# Fitting an antibody to a Kribbella PRC-barrel protein

How do you grip a surface where acidic and basic side chains sit side by side, next to a hydrophobic patch? The charges need partners to replace the water they give up, while the patch needs nonpolar groups of a matching shape. That was the problem posed by our target, a PRC-barrel domain containing protein from Kribbella.

Here was the target sequence: MNSDRGPEESSAHTLVRLADVALELADPADDVRGRKVVDRNGDQVGKVDGLIIDEAERRVRFLEVGSGGFLGLGEHKQLVPVEAITRVDEDAVHIAPERTQVAGGPAYDPDLEPERRYYDDVYTYYDYPPFGGPYPR

And here was the starting binder, an antibody Fv: VH: EVQLVQSGAEVKKPGESLKISCKGSGYFDTDFNIGWVRQMPGKGLEWMGDIGTFLSLLYYSEKFKVQVTISADKSISTAYLQWSSLKASDTAMYYCARDDIGLGDALAYWGQGTLVTVSS VL: DIVMTQTPLSLSVTPGQPASISCRSSQSLLNSYGKTKLHWYLQKPGQSPQLLIYEASNRFEGVPDRFSGSGSGTDFTLKISRVEAEDVGVYYCMQNVGGTLTFGQGTKVEIK

Here is the predicted structure of the unmutated complex.
């Protein structure tokens, strides 16, 4: 019961929400928060509610995608790896996974600080290498 | 292939502004950082800061934070390093470099350098 | 900031002989993912720096196998098993374990 002595991933180098840190955007027009998210078929998945940043590695890792609560009878949030993005334009962020695949992913609660394992589970769900590892060239 | 091509050498006077560029080959459609590295004559390498290509996230070395502005224009795959008022002590070679997540986020690909000379 | 200290700062080597360059960091370079964030670069005369070794021990593509890296924690070594004329230049270690990147002072390698 008390064998969990605290995760090593609680260090200052864990993933953070962009809204929670004082990071500069060189061009505010690049801020995709609030844009709709559409799948490969053009169907709306939700909107970008937030961005998850690896501050130490200097990378955006995830879109925080919310459906606004309406479509699922309550607010549903999912993390979508940025590797899933196929295109960004003024109107939308386009992603390769279909809406149903995103809906089936590991649920995300922005009010809780996820364990590192949760983020690895998201990458595994979408069939990407775990972050912090090499990508094939 | 990843290639970074920098703008040409500059000869400037103290107090003048300057913006140098670093154009990447290919499309800026994935998230990586373009960093700037200063090398003063006869000296070592100093990282100045970098900018991400997805959100234009800026990180500056504390030493350079108020001395330069780093920016990018994704539509032309180009990063910039900019001074509002050059000093003679800004005389140096300036490199841009791109990281690669598969290589430990090391600065793996380097531009040819831009020599900036500031003298009266 | 993490201080990176290289030794020696200068090295004169007879062609065909080995060379060894040490890099010491003021803090561990092991990140929370278990990766050692220490990299080695060579700047040949008149050229841009080029990546040699990433994450302490992995050779970058195209780097000859006479270059090898080792070490962990705070102590790292770059070895050249047989120095050739084309290996002349300044070698730098660099860390990126945290929010800032820092280079060692450089080690100038010359052929005598």
């Amino acid at each position: 019961m008390n064998s969990d002595r605290g995760p090593e991933e609680s260090s200052a180098h864990t993933l953070v929400r962009l809204a929670d840190v004082a990071l500069e955007l060189a061009d505010p027009a690049d801020d995709v928060r609030g844009r709709k998210v559409v799948d490969r078929n053009g169907d709306q998945v939700g909107k970008v509610d937030g961005l998850i940043i690896d501050e130490a590695e200097r990378r955006v890792r995830f879109l925080e995608v919310g459906s606004g609560g309406f479509l699922g009878l309550g607010e549903h949030k999912q993390l979508v790896p940025v590797e899933a993005i196929t295109r960004v334009d003024e109107d939308a962020v386009h992603i390769a996974p279909e809406r149903t695949q995103v809906a089936g992913g590991p649920a995300y609660d922005p009010d809780l600080e996820p364990e590192r394992r949760y983020y690895d589970d998201v990458y595994t769900y979408y069939d990407y290498p775990p972050f912090g590892g090499p990508y094939p060239r | 292939e990843v290639q970074l091509v920098q703008s040409g050498a500059e000869v400037k006077k103290p107090g003048e502004s300057l913006k140098i560029s670093c154009k990447g080959s290919g499309y800026f459609d994935t998230d990586f950082n373009i960093g700037w590295v200063r090398q003063m004559p006869g000296k070592g390498l100093e990282w100045m800061g970098d900018i991400g290509t997805f959100l234009s996230l800026l990180y500056y070395s504390e030493k350079f934070k108020v001395q330069v502005t780093i920016s990018a224009d994704k539509s032309i795959s180009t990063a910039y390093l900019q001074w509002s008022s050059l000093k003679a002590s800004d005389t140096a070679m300036y490199y841009c470099a791109r990281d690669d997540i598969g290589l430990g986020d090391a600065l793996a690909y380097w531009g040819q350098g831009t020599l900036v000379t500031v003298s009266s | 900031d993490i201080v990176m200290t290289q030794t020696p700062l200068s090295l004169s080597v007879t062609p065909g002989q080995p060379a060894s360059i040490s890099c010491r960091s003021s803090q561990s370079l092991l990140n929370s993912y278990g990766k050692t964030k220490l990299h080695w670069y060579l700047q040949k005369p008149g050229q841009s720096p080029q990546l040699l070794i990433y994450e302490a021990s992995n050779r970058f593509e195209g780097v000859p196998d006479r270059f090898s890296g080792s070490g962990s924690g705070t102590d790292f070594t770059l070895k050249i098993s047989r120095v050739e004329a084309e290996d002349v230049g300044v070698y730098y270690c660099m860390q990126n374990v945290g929010g800032t990147l820092t280079f060692g002072q450089g080690t100038k390698v010359e052929i005598k």

All the structures and outcomes that follow were predicted by a model, and none was tested at the bench. I'll call binder residues heavy or light, numbered sequentially along each chain rather than by an antibody scheme. Each mutant was compared with the parent sequence, meaning the best design up to that point.

## Around the target's arginines

Our model estimated that heavy Y59E did not appreciably change binding, so the parent sequence stayed. Heavy Tyr59, in CDR-H2, had rested against target Leu23 and Arg58 and hydrogen-bonded to the backbone of target Glu55. Glutamate kept only the Arg58 contact and, despite its opposite charge, formed no salt bridge.

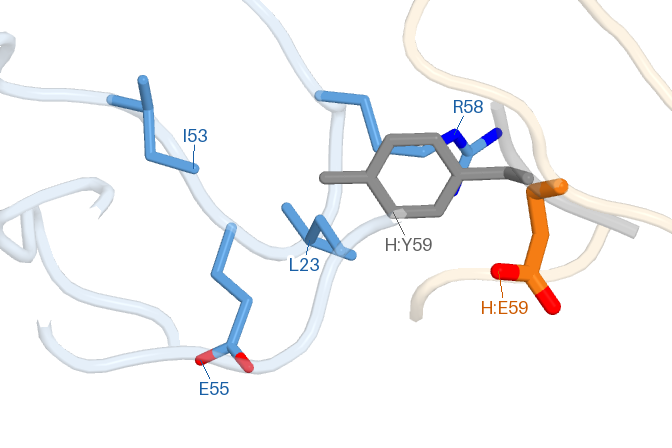
Heavy Y59E near target Leu23, Glu55 and Arg58, with the old side chain gray, the new one orange and target residues blue. Dashes in these pictures mark polar contacts in a single prediction; the description keeps to bonds found in a majority of the models.

Heavy N33F, in CDR-H1, was predicted to enhance affinity and was carried forward. Asparagine's hydrogen bond to the backbone of target Arg58 gave way to a ring lying against target Arg59. Aromatic faces often suit arginine, but the binder also shifted, bringing heavy Leu55 onto target Val82, so the benefit may have been partly indirect.

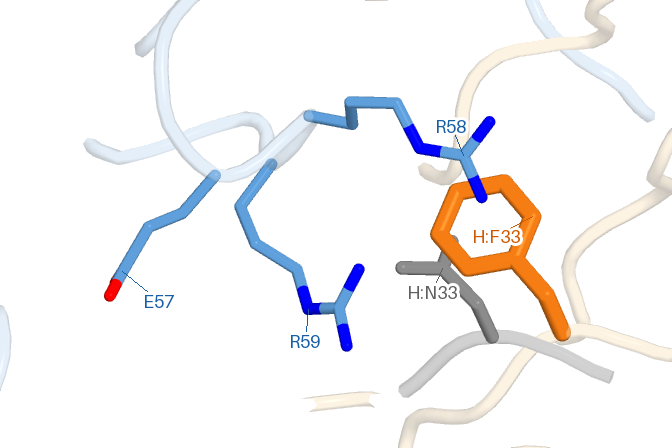
Heavy N33F beside target Glu57, Arg58 and Arg59.

## The hydrophobic patch and its borders

One would expect the heavy L55F mutant to bind more tightly, and it became the parent sequence. Leucine had touched target Asp30, Val60 and Val82. Phenylalanine kept the two valines, while neighbouring heavy Ser56 gained a hydrogen bond to target Asp30. The larger ring plausibly filled the nonpolar patch better, leaving the acid to a polar partner.

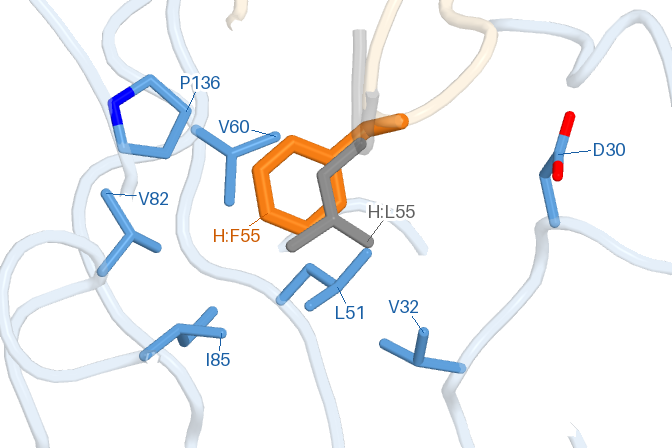
Heavy L55F among target Asp30, Val60 and Val82.

The complex bearing heavy I101F was likely no tighter or looser, and the edit was set aside. In CDR-H3, isoleucine had only grazed target Arg59 and Tyr135. Phenylalanine reached target Pro136, but that contact apparently added little.

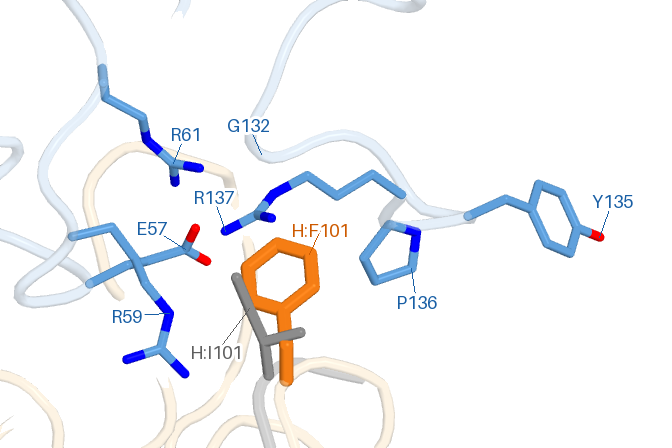
Heavy I101F near target Arg59, Tyr135 and Pro136.

Introducing heavy F55Y+S56M decreased predicted affinity, so neither edit was kept. Tyrosine held target Val60 but lost Val82. Methionine preserved the backbone hydrogen bond with target Ala26 but gave up serine's bond to target Asp30. Either a hydroxyl entering the nonpolar patch or a hydroxyl leaving the acid could have been responsible.

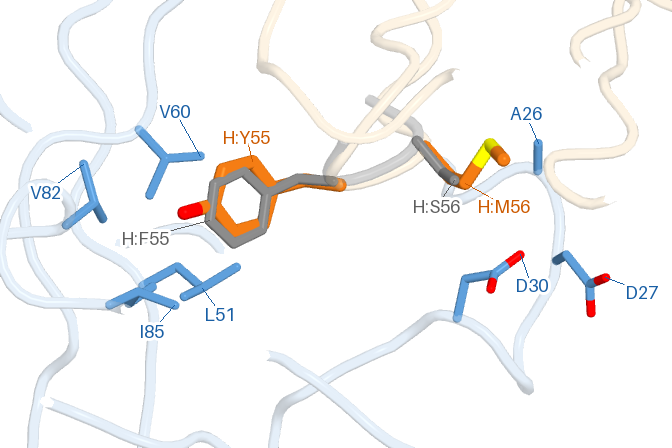
Heavy F55Y+S56M with target Ala26, Asp30, Val60 and Val82.

Our model estimated that heavy G52D boosted binding, and it joined the parent sequence. Glycine had made no lasting contact, whereas aspartate lay against target Tyr135 and hydrogen-bonded to it. Heavy Phe55 also gained target Val32 and Leu51, so both the new polar bond and fuller packing nearby may have helped.

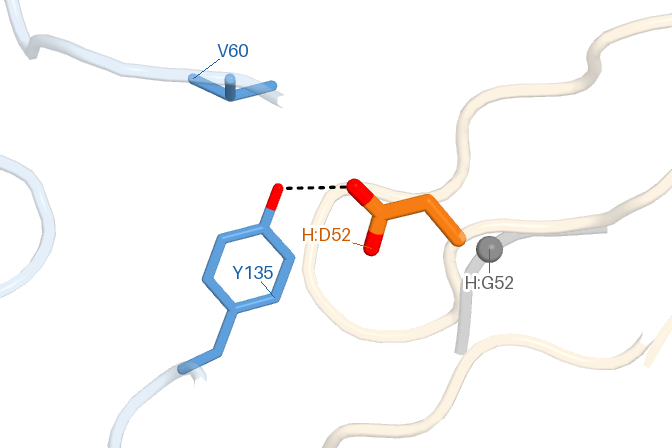
Heavy G52D beside target Val60 and Tyr135.

## The acidic residues and the target's tail

Heavy S56R + light Y33Q was a strongly affinity-reducing change in the model, and was dropped. Arginine formed a salt bridge with target Asp30 but lost serine's additional hydrogen bonds to the backbone of target Ala26 and Asp27. Light Tyr33 had hydrogen-bonded to target Asp54 and touched target Glu57, Arg116 and Phe131; glutamine retained only Phe131. The salt bridge evidently did not compensate, though the blame could not be divided between the edits.

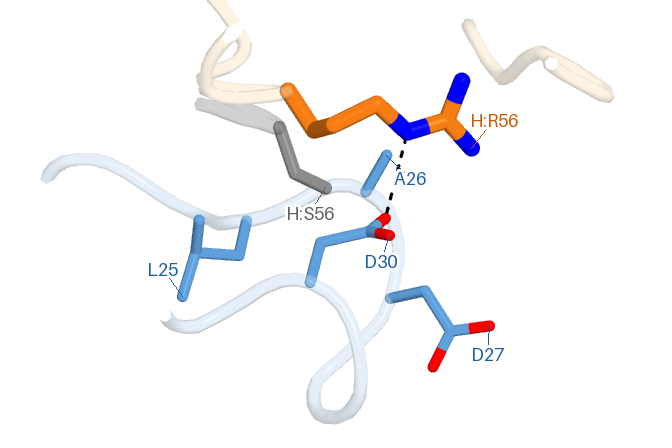
Heavy S56R near target Ala26, Asp27 and Asp30.

One would expect heavy I101F+D105N to tighten binding, and both edits went forward. Phenylalanine settled against target Gly133 and Pro134, which isoleucine had only brushed. Heavy Asp105 had formed a salt bridge with target Arg59 while sitting close to the negative charge of target Glu57. Neutral asparagine hydrogen-bonded to both.

Relief of that repulsion was an attractive explanation, since heavy I101F alone had made little difference. But that was in an earlier parent sequence, with the ring touching a different residue, so the credit stayed with the pair.

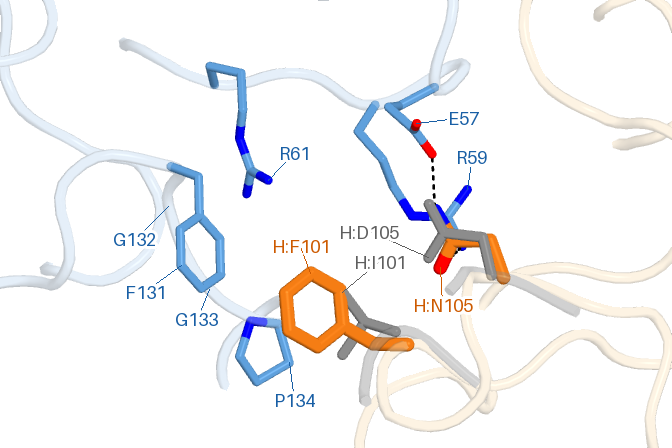
Heavy I101F+D105N with target Glu57, Arg59, Gly133 and Pro134.

The complex bearing heavy F54Y was likely about as tight as before, and the parent sequence stood. Both rings contacted target Val88, Tyr135 and Pro136, although tyrosine lost target Ile85. The hydroxyl seemed tolerated, but it found no hydrogen bond to the target.

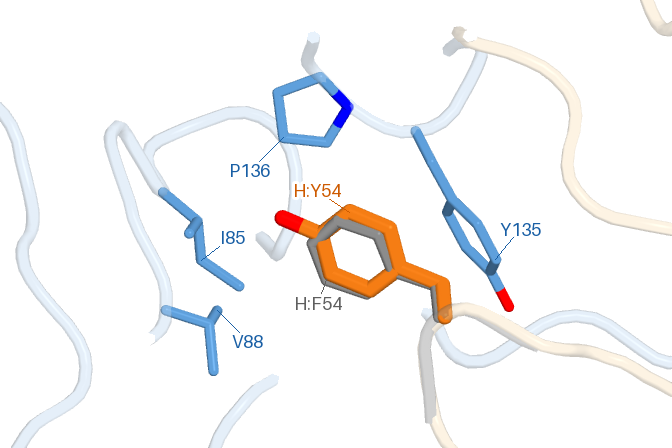
Heavy F54Y among target Ile85, Val88, Tyr135 and Pro136.

## CDR-H2 and CDR-L3

Introducing heavy D50G+D52L sharply decreased predicted affinity, and the mutant was discarded. Glycine erased heavy Asp50's salt bridge with target Arg58. Leucine abandoned target Tyr135 for target Val82 and Glu83. The binder shifted, and heavy Phe32 and Phe33 also lost Tyr135, suggesting that one or both aspartates had helped hold it in position.

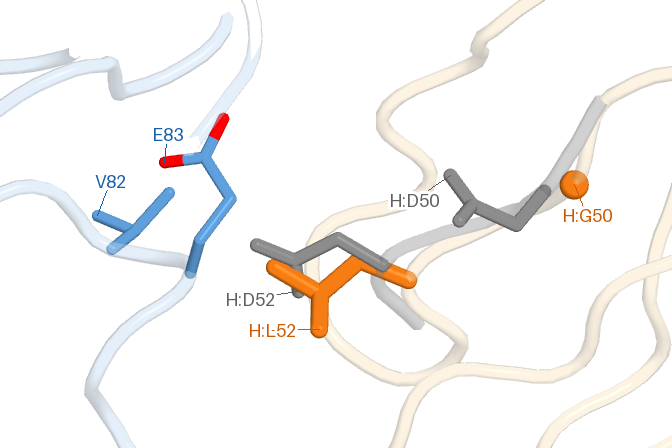
Heavy D50G+D52L near target Val82 and Glu83, with the old binder superimposed on the new pose.

Our model estimated that heavy F55M + light G99R greatly diminished binding, so it too was left behind. Methionine kept target Val32, Leu51 and Val60 but lost target Val82, Ile85 and Tyr135. Arginine traded glycine's backbone bond with target Ala56 for one to target Arg58, and added a salt bridge to target Glu55. The binder moved, and heavy Asp52 lost its hydrogen bond to target Tyr135. The missing ring, the added bulk or both could have caused this.

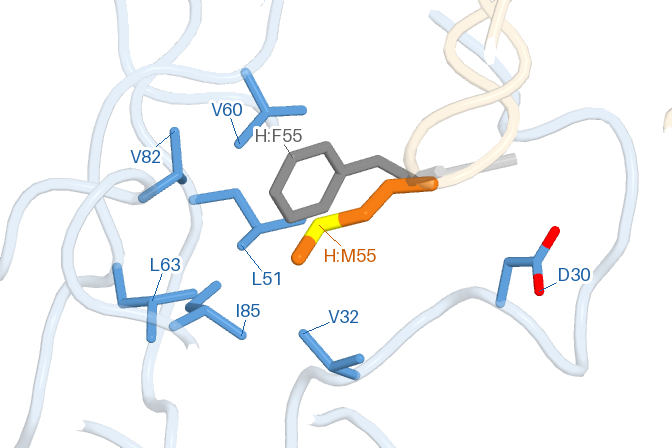
Heavy F55M among target Val32, Leu51, Val60, Val82 and Ile85.

## CDR-H1 and the surroundings of target Arg58

Heavy Y27H was predicted to be affinity-neutral and was not adopted. Neither side chain made lasting contact with the target, which fitted that result.

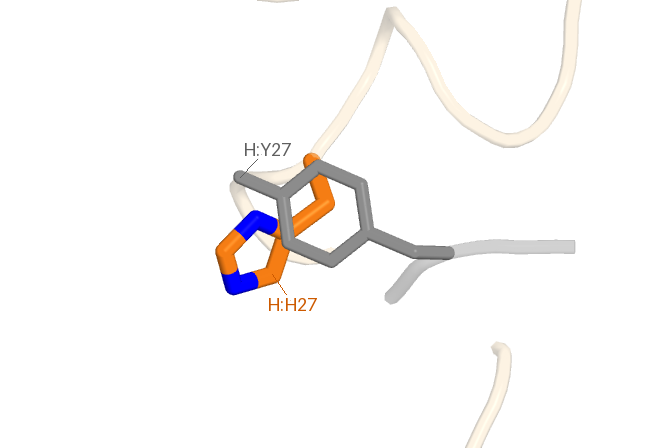
Heavy Y27H, with the old binder superimposed on the new pose and no target residue near enough to draw.

One would expect heavy D29F+F33N to bind about as tightly as the parent sequence, which was retained. Heavy position 29 had no steady contact before or after. The restored asparagine exchanged packing against target Arg59 and Tyr135 for its original bond to the backbone of target Arg58.

You might have expected a penalty for undoing an earlier gain. A new contact between heavy Phe28 and target Arg137 may have compensated, or the ring may have mattered less by then; the contacts did not settle it.

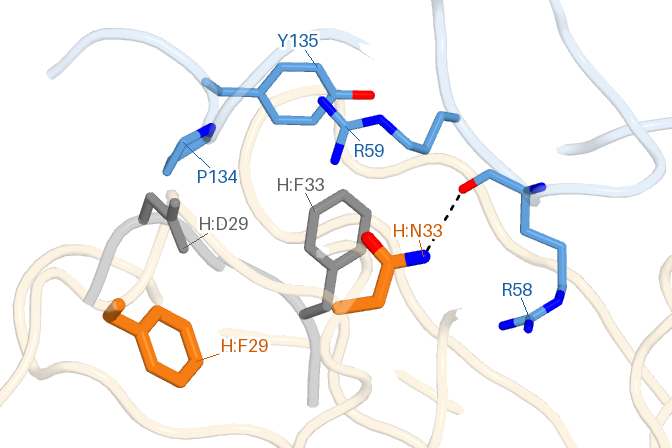
Heavy D29F+F33N with target Arg58, Arg59 and Tyr135.

The complex bearing heavy D50Y+Y59T was predicted to be far looser, and both edits were rejected. Tyrosine lost the salt bridge to target Arg58 and found no steady replacement, while threonine kept target Arg58 but lost Leu23. Because heavy Y59E had shed Leu23 without evident cost, the salt bridge was the likelier cause, though it was never tested alone.

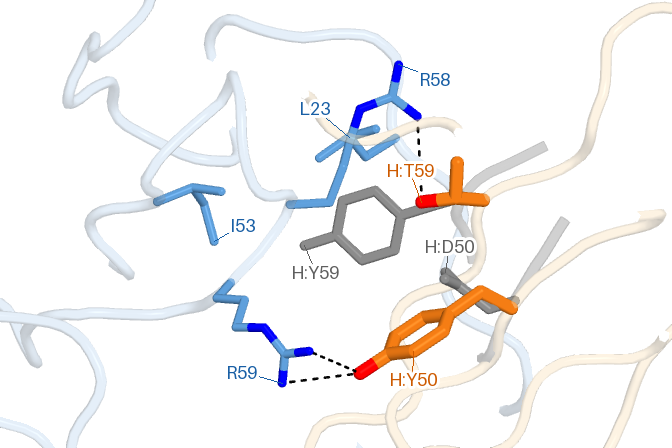
Heavy D50Y+Y59T near target Leu23, Arg58 and Arg59.

## The interface as a whole

The best design carried heavy N33F+G52D+L55F+I101F+D105N, with the light chain unchanged. It was predicted to bind far better than the starting antibody, through a confidently modelled interface.

Here was its sequence: VH: EVQLVQSGAEVKKPGESLKISCKGSGYFDTDFFIGWVRQMPGKGLEWMGDIDTFFSLLYYSEKFKVQVTISADKSISTAYLQWSSLKASDTAMYYCARDDFGLGNALAYWGQGTLVTVSS VL: DIVMTQTPLSLSVTPGQPASISCRSSQSLLNSYGKTKLHWYLQKPGQSPQLLIYEASNRFEGVPDRFSGSGSGTDFTLKISRVEAEDVGVYYCMQNVGGTLTFGQGTKVEIK

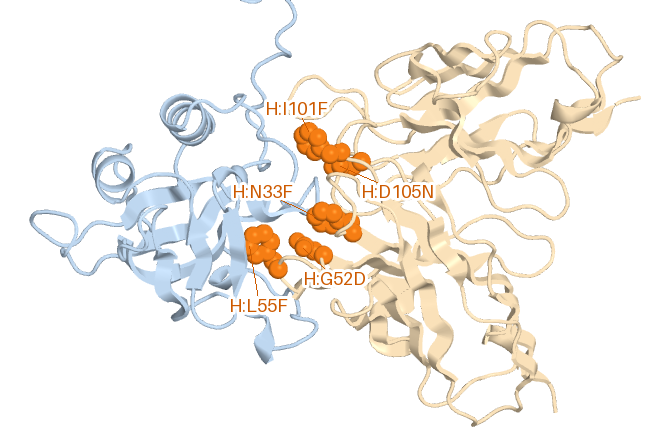
The whole final complex, with the target pale blue, the binder pale orange and side chains that differ from the start as orange spheres.

So what did this target want? The predictions favored phenylalanine at heavy 55, across the patch around target Val60 and Val82, and aspartate at heavy 52, bonded to target Tyr135. Either phenylalanine or tyrosine served at heavy 54. Phenylalanine at heavy 33 helped early but seemed less essential later. Heavy Phe101 and Asn105 were favored together, placing a ring on the target's tail and a neutral amide between opposite charges.

On the less direct evidence of paired edits, the predictions also favored keeping heavy Asp50 opposite target Arg58, small polar heavy Ser56, aromatic light Tyr33 and compact light Gly99. They argued against removing the CDR-H2 aspartates, and against trading aromatic packing and hydrogen bonds for a new arginine salt bridge.